The starting design is a 69-residue minibinder that lays two helices and its N-terminal loop against a DinB-like domain-containing protein from an Acidobacteriota bacterium. Every structure and binding outcome described here is computed, not measured.

Target: MMSTTRRRILFFAPFLPLLSRFGTAQNSVTPSETASVLNKHMGWMEHDFVPAAEAMPEDKFFWAPKNGEFHGVRTFAEQIAHVAELNMVLSAAILGEEPPAETPPEVMKAKSAVLKYLKDSFTYTHRALSSITEQNAKLPIKHPILDMVTTRMGLGIVTIAHSFNHYGQMVEYLRMNNVVPPASRQ

Starting design: SLSPISKAGLEQVIQYVANLREYGELSKEEIRKLVLSVVALDIKQQIEDEKERKELMEAAKKKIDELLS

Target residues are labelled as such, and all others belong to the binder. In the N-terminal loop, L2 nestles among target P65, V73, Q169, E172 and Y173. Helix 1 presents Y16, L20 and Y23 to a largely nonpolar surface that includes target V37, I157 and F164. Helix 2 adds hydrophobic contacts through L34, V38 and L41, while D42 forms a salt bridge with target R74 and hydrogen bonds with target H82, H162 and H166.

Each variant is built on and compared with the reference, meaning the best design so far.

## Variant 1: V13N and E22K

Together, V13N and E22K are strongly disfavored by the calculation. N13 still meets target N165, but K22 loses the glancing contacts of E22 with target V37, K40 and H41. Asparagine is a poor helix former, and lysine may be repelled by target K40, so either could be responsible.

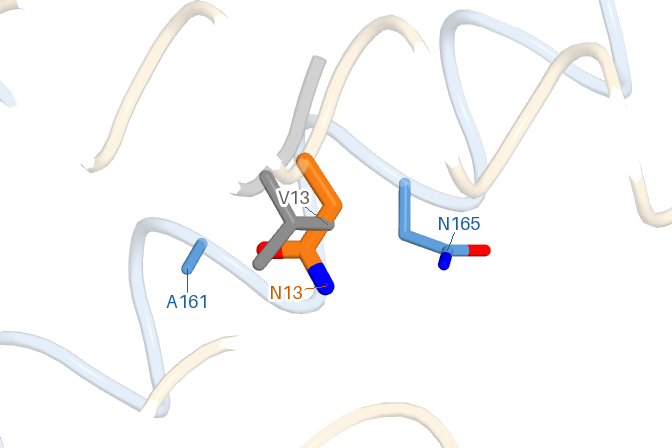
V13N beside target A161 and N165, with the old side chain gray, the new one orange and target residues blue. Throughout, dashed lines are the polar contacts of just the one model drawn; a bond that most other predictions lack is treated as absent in the text.

## Variant 2: Q12N

Q12N is predicted to weaken binding. Q12 hydrogen-bonds to the backbone of target F164, whereas N12 only grazes that residue. The same amide on a side chain one carbon shorter probably cannot reach.

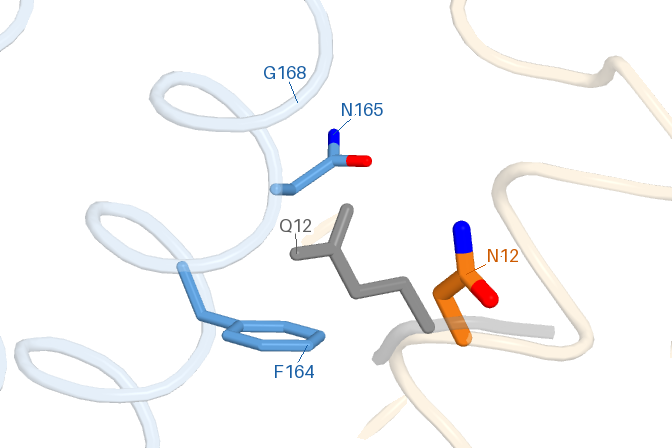
Q12N with target F164, N165 and G168.

## Variant 3: S3Y and Q46F

The variant carrying S3Y and Q46F ranks lower. Both positions lose contact with target F70, as does I47. F46 lies against target R74 and H82, but its ring cannot reproduce the glutamine's hydrogen bond to the backbone of target G72. The new packing apparently does not repay the looser hold on this target loop.

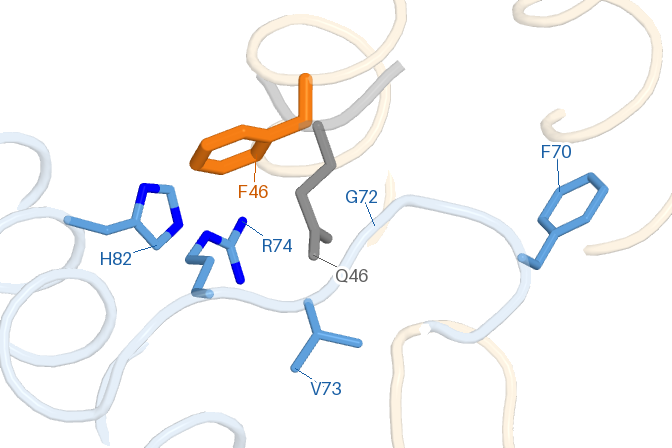
Q46F among target F70, G72, V73, R74 and H82.

## Variant 4: P4M

With P4M, predicted binding is weaker. P4 rests on target F70, while methionine finds no lasting partner. L2 also loses target P65 and V73, and the S1 backbone loses its hydrogen bond to target E172, suggesting that proline's rigidity helps position the whole loop.

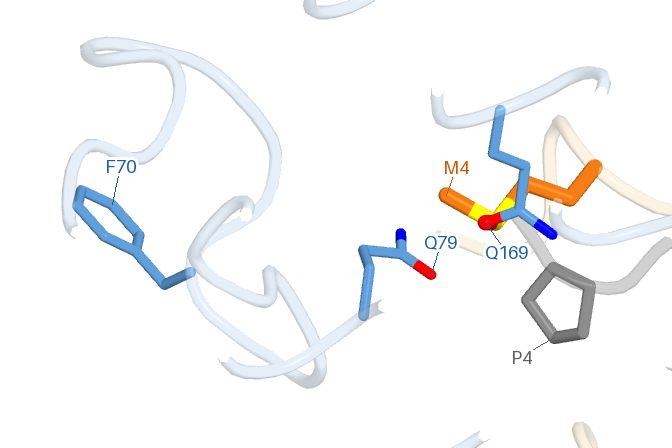
P4M with target F70, Q79 and Q169.

## Variant 5: S1K and V17M

Combining S1K with V17M is predicted to be highly deleterious. M17 makes fuller contact with target I157 than valine does, but K1 no longer bonds to target E172. The binder shifts and L2 loses several partners. Either the altered terminus or the extra bulk in helix 1 could drive this.

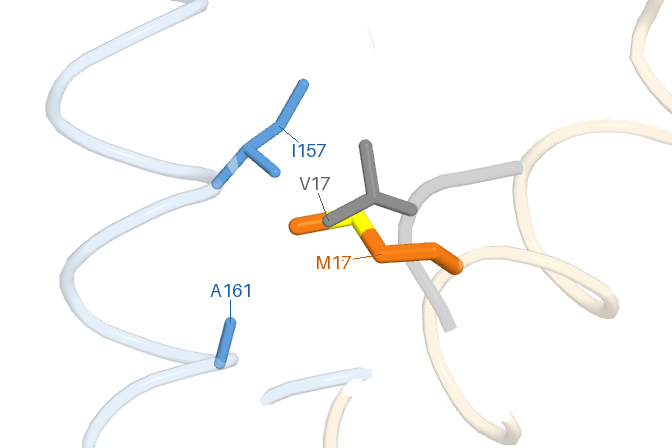
V17M next to target I157 and A161.

## Variant 6: G9A and L41F

G9A plus L41F ranks far below the reference. A9, like glycine, only brushes target N165. F41 keeps target L86 but trades target L146 and H162 for target H82. A rigid ring may fit this site less well than leucine, although the added methyl at position 9 cannot be cleared of blame.

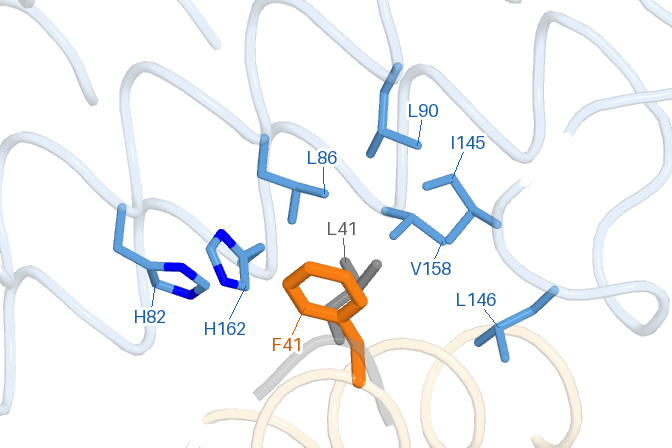
L41F amid target H82, L86, L146, H162 and their neighbors.

## Variant 7: L2H

The calculation disfavors L2H. Histidine leaves the leucine's pocket and merely skims target E69 and F70, and the bond from S1 to target E172 disappears. A polar ring seems a poor replacement for an aliphatic side chain against target P65, V73 and Y173.

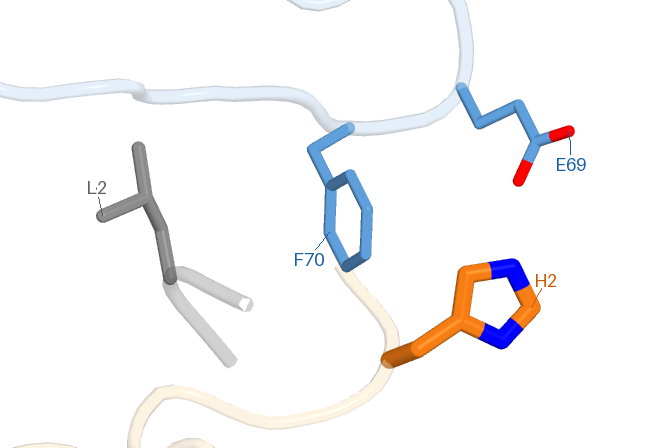
L2H near target E69 and F70, with the old binder laid onto the new pose.

## Variant 8: L20F and L36Q

L20F and L36Q together give weaker predicted binding. F20 keeps target I157 and adds target L38, and Q36 still touches target M148. Glutamine may be a poorer partner for methionine, and some N-terminal contacts are lost, but the cost cannot be assigned to one substitution.

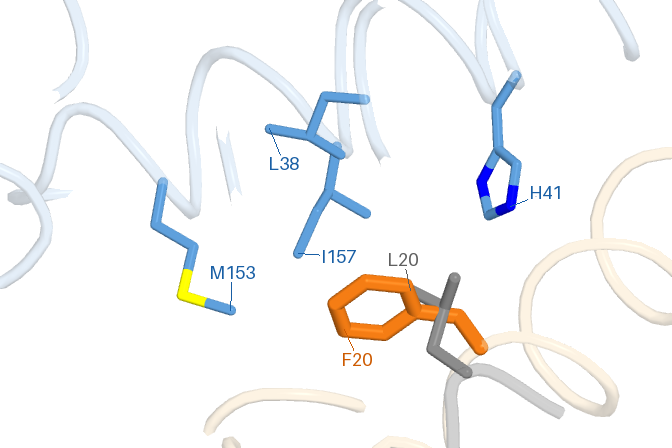
L20F with target L38, H41, M153 and I157.

## Variant 9: S3T and K33R

The pair S3T and K33R is predicted to weaken binding greatly. R33 lies on target M148 just as lysine does. T3 loses target F70, S1 loses target E172, and L2 loses target Q169 and Y173. Threonine's branching might distort the loop, though it is not tested alone.

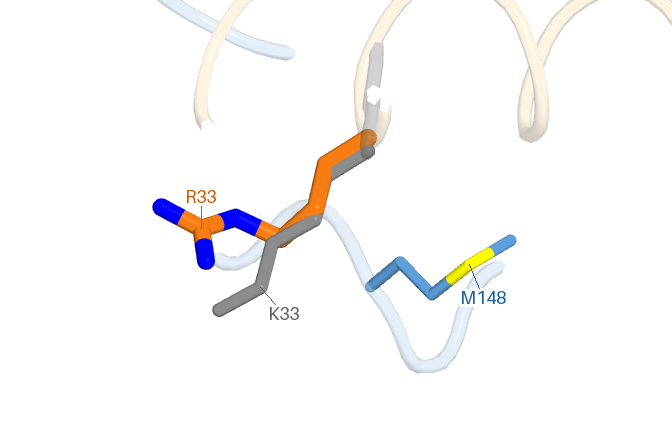
K33R beside target M148.

## Variant 10: K44A

K44A ranks much lower. K44 has only a marginal contact with target I145, yet with alanine the binder shifts and the S1 and L2 contacts erode. The small local change does not explain so large an effect.

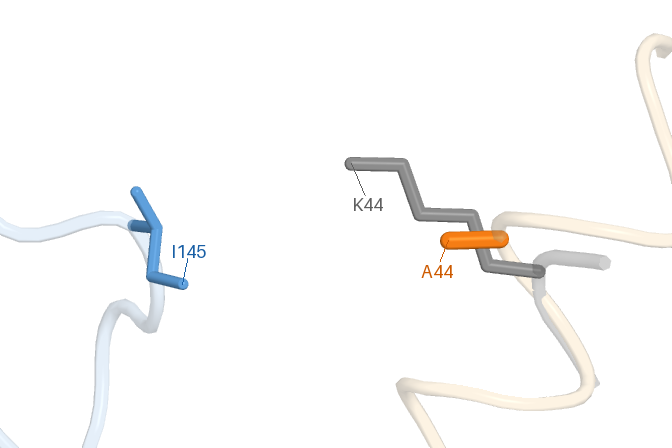
K44A near target I145.

## Variant 11: L34I

L34I is predicted to strengthen binding. The side chain keeps target I157 and exchanges target G154 for target V158, while V38 gains target N165. Isoleucine's branching plausibly fits this hydrophobic helix face better, even though hydrogen bonds from D42 to target H82 and from Q46 to target G72 are lost. This variant becomes the reference, so I34 is carried forward.

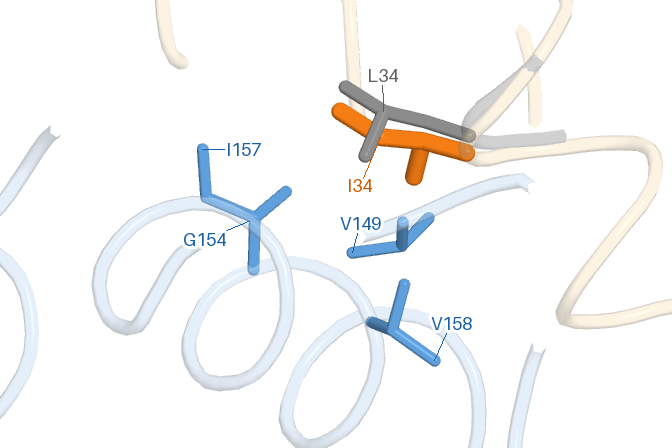
L34I with target V149, G154, I157 and V158.

## Variant 12: Y16F and L20F

Y16F with L20F is predicted to be roughly neutral, and the reference stays. F16 retains target I160, A161 and F164, so that packing does not need the hydroxyl. F20 extends beyond target H41 and I157 to target V37, L38 and I160. Meanwhile S3 and P4 lose target F70, which may offset the gain.

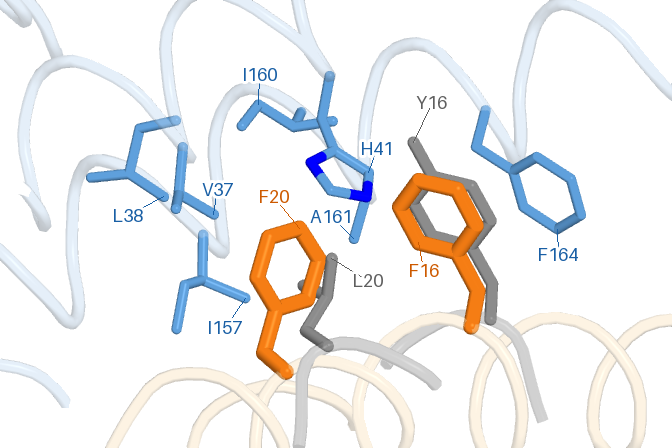
Y16F and L20F against target V37, L38, H41, I157, I160, A161 and F164.

## Variant 13: K44F

Predicted binding weakens with K44F. Neither side chain has a persistent target contact here, but the binder moves, bringing I5 onto target F70, Q169 and Y173 as L2 loses target E172 and Y173. Both nonpolar replacements of K44 shift the pose, which hints at an indirect role for the lysine.

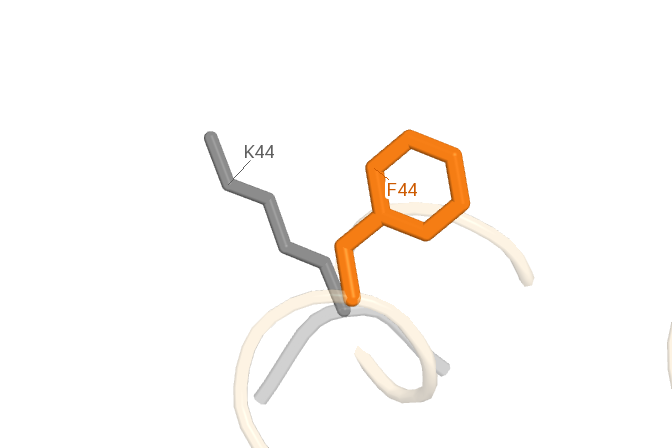
K44F, with no target residue close enough to draw.

## Variant 14: Y23M and I34Y

Y23M combined with I34Y is disfavored by the calculation. M23 adds target M153 and I157 but gives up the tyrosine's hydrogen bond to the backbone of target V37. Y34 adds target V149 and G154. The binder shifts and sheds S1 and L2 contacts, perhaps to accommodate the new ring, though either substitution could contribute.

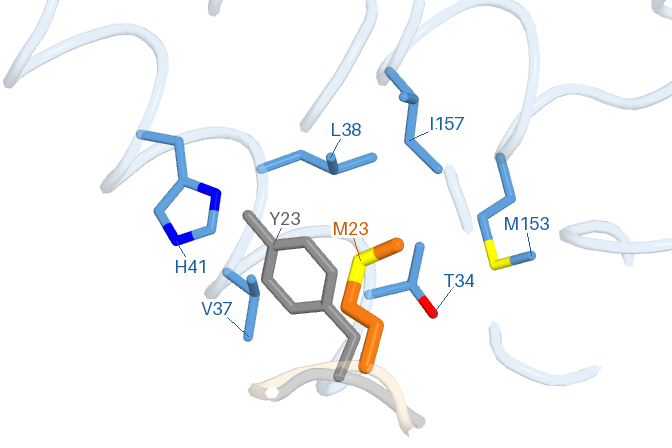
Y23M among target T34, V37, L38, H41, M153 and I157.

## Variant 15: L2G

L2G is predicted to be deleterious. Without a side chain, position 2 loses its packing against target V73, Q169, E172 and Y173, and S1 again lets go of target E172. Together with L2H, this suggests that leucine anchors the N-terminus.

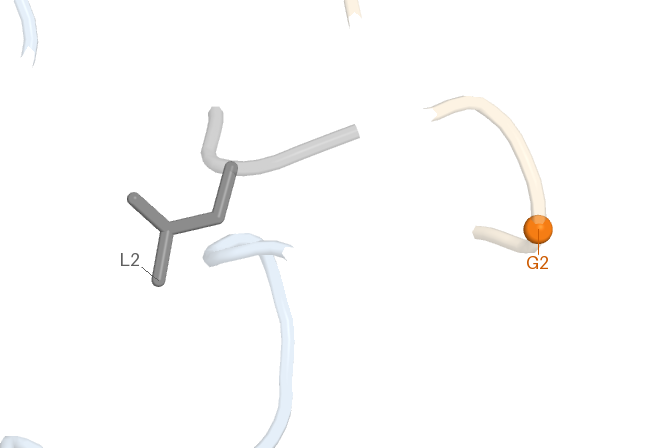
L2G, with the old binder laid onto the new pose and no target residue near enough to draw.

## Variant 16: N19G and G24F

With N19G and G24F, predicted binding is stronger, and both are kept. Position 19 has no lasting target contact before or after. G24 has none either, but F24 reaches target T34, V37, L38, M153 and I157 while S1 and L2 stay engaged. Covering this mostly hydrophobic patch is the likely benefit, although no variant separates it from N19G.

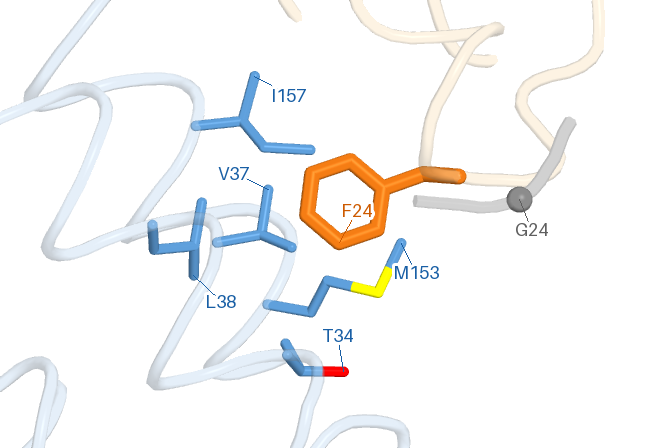
G24F against target T34, V37, L38, M153 and I157.

## The resulting design

The best design overall carries N19G, G24F and L34I. It ranks far higher than the start, and its interface is predicted with confidence.

Final design: SLSPISKAGLEQVIQYVAGLREYFELSKEEIRKIVLSVVALDIKQQIEDEKERKELMEAAKKKIDELLS

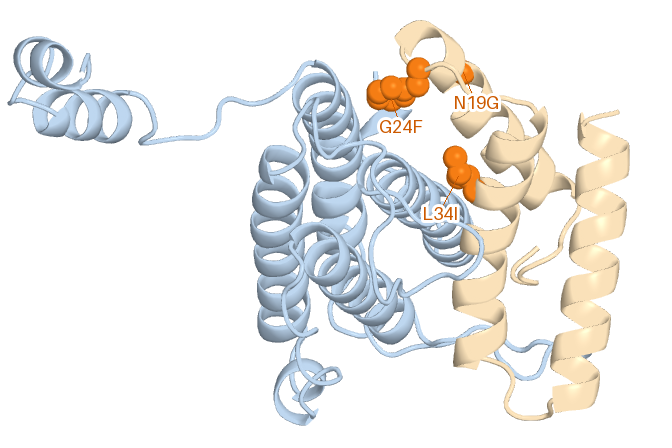
The final complex, with the target pale blue, the binder pale orange and the side chains that differ from the start as orange spheres.

The predictions favor a binder that covers the hydrophobic surface around target L38, I157 and V158 while keeping its N-terminal loop seated. That means an aromatic ring at 16, leucine at 20, tyrosine at 23, phenylalanine at 24 (tested only alongside G19), and aliphatic I34, V38 and L41. In the loop, they favor leucine at 2 for the pocket by target Y173 and proline at 4 against target F70, with the serines at 1 and 3 left in place.

The polar region around target R74 and H82 is served in the models by D42, Q45 and Q46, though the first two are never varied. Glutamine is preferred to asparagine at 12, and lysine to alanine or phenylalanine at 44. Above all, the predictions argue against substitutions that gain local packing while shifting the binder or loosening its N-terminus.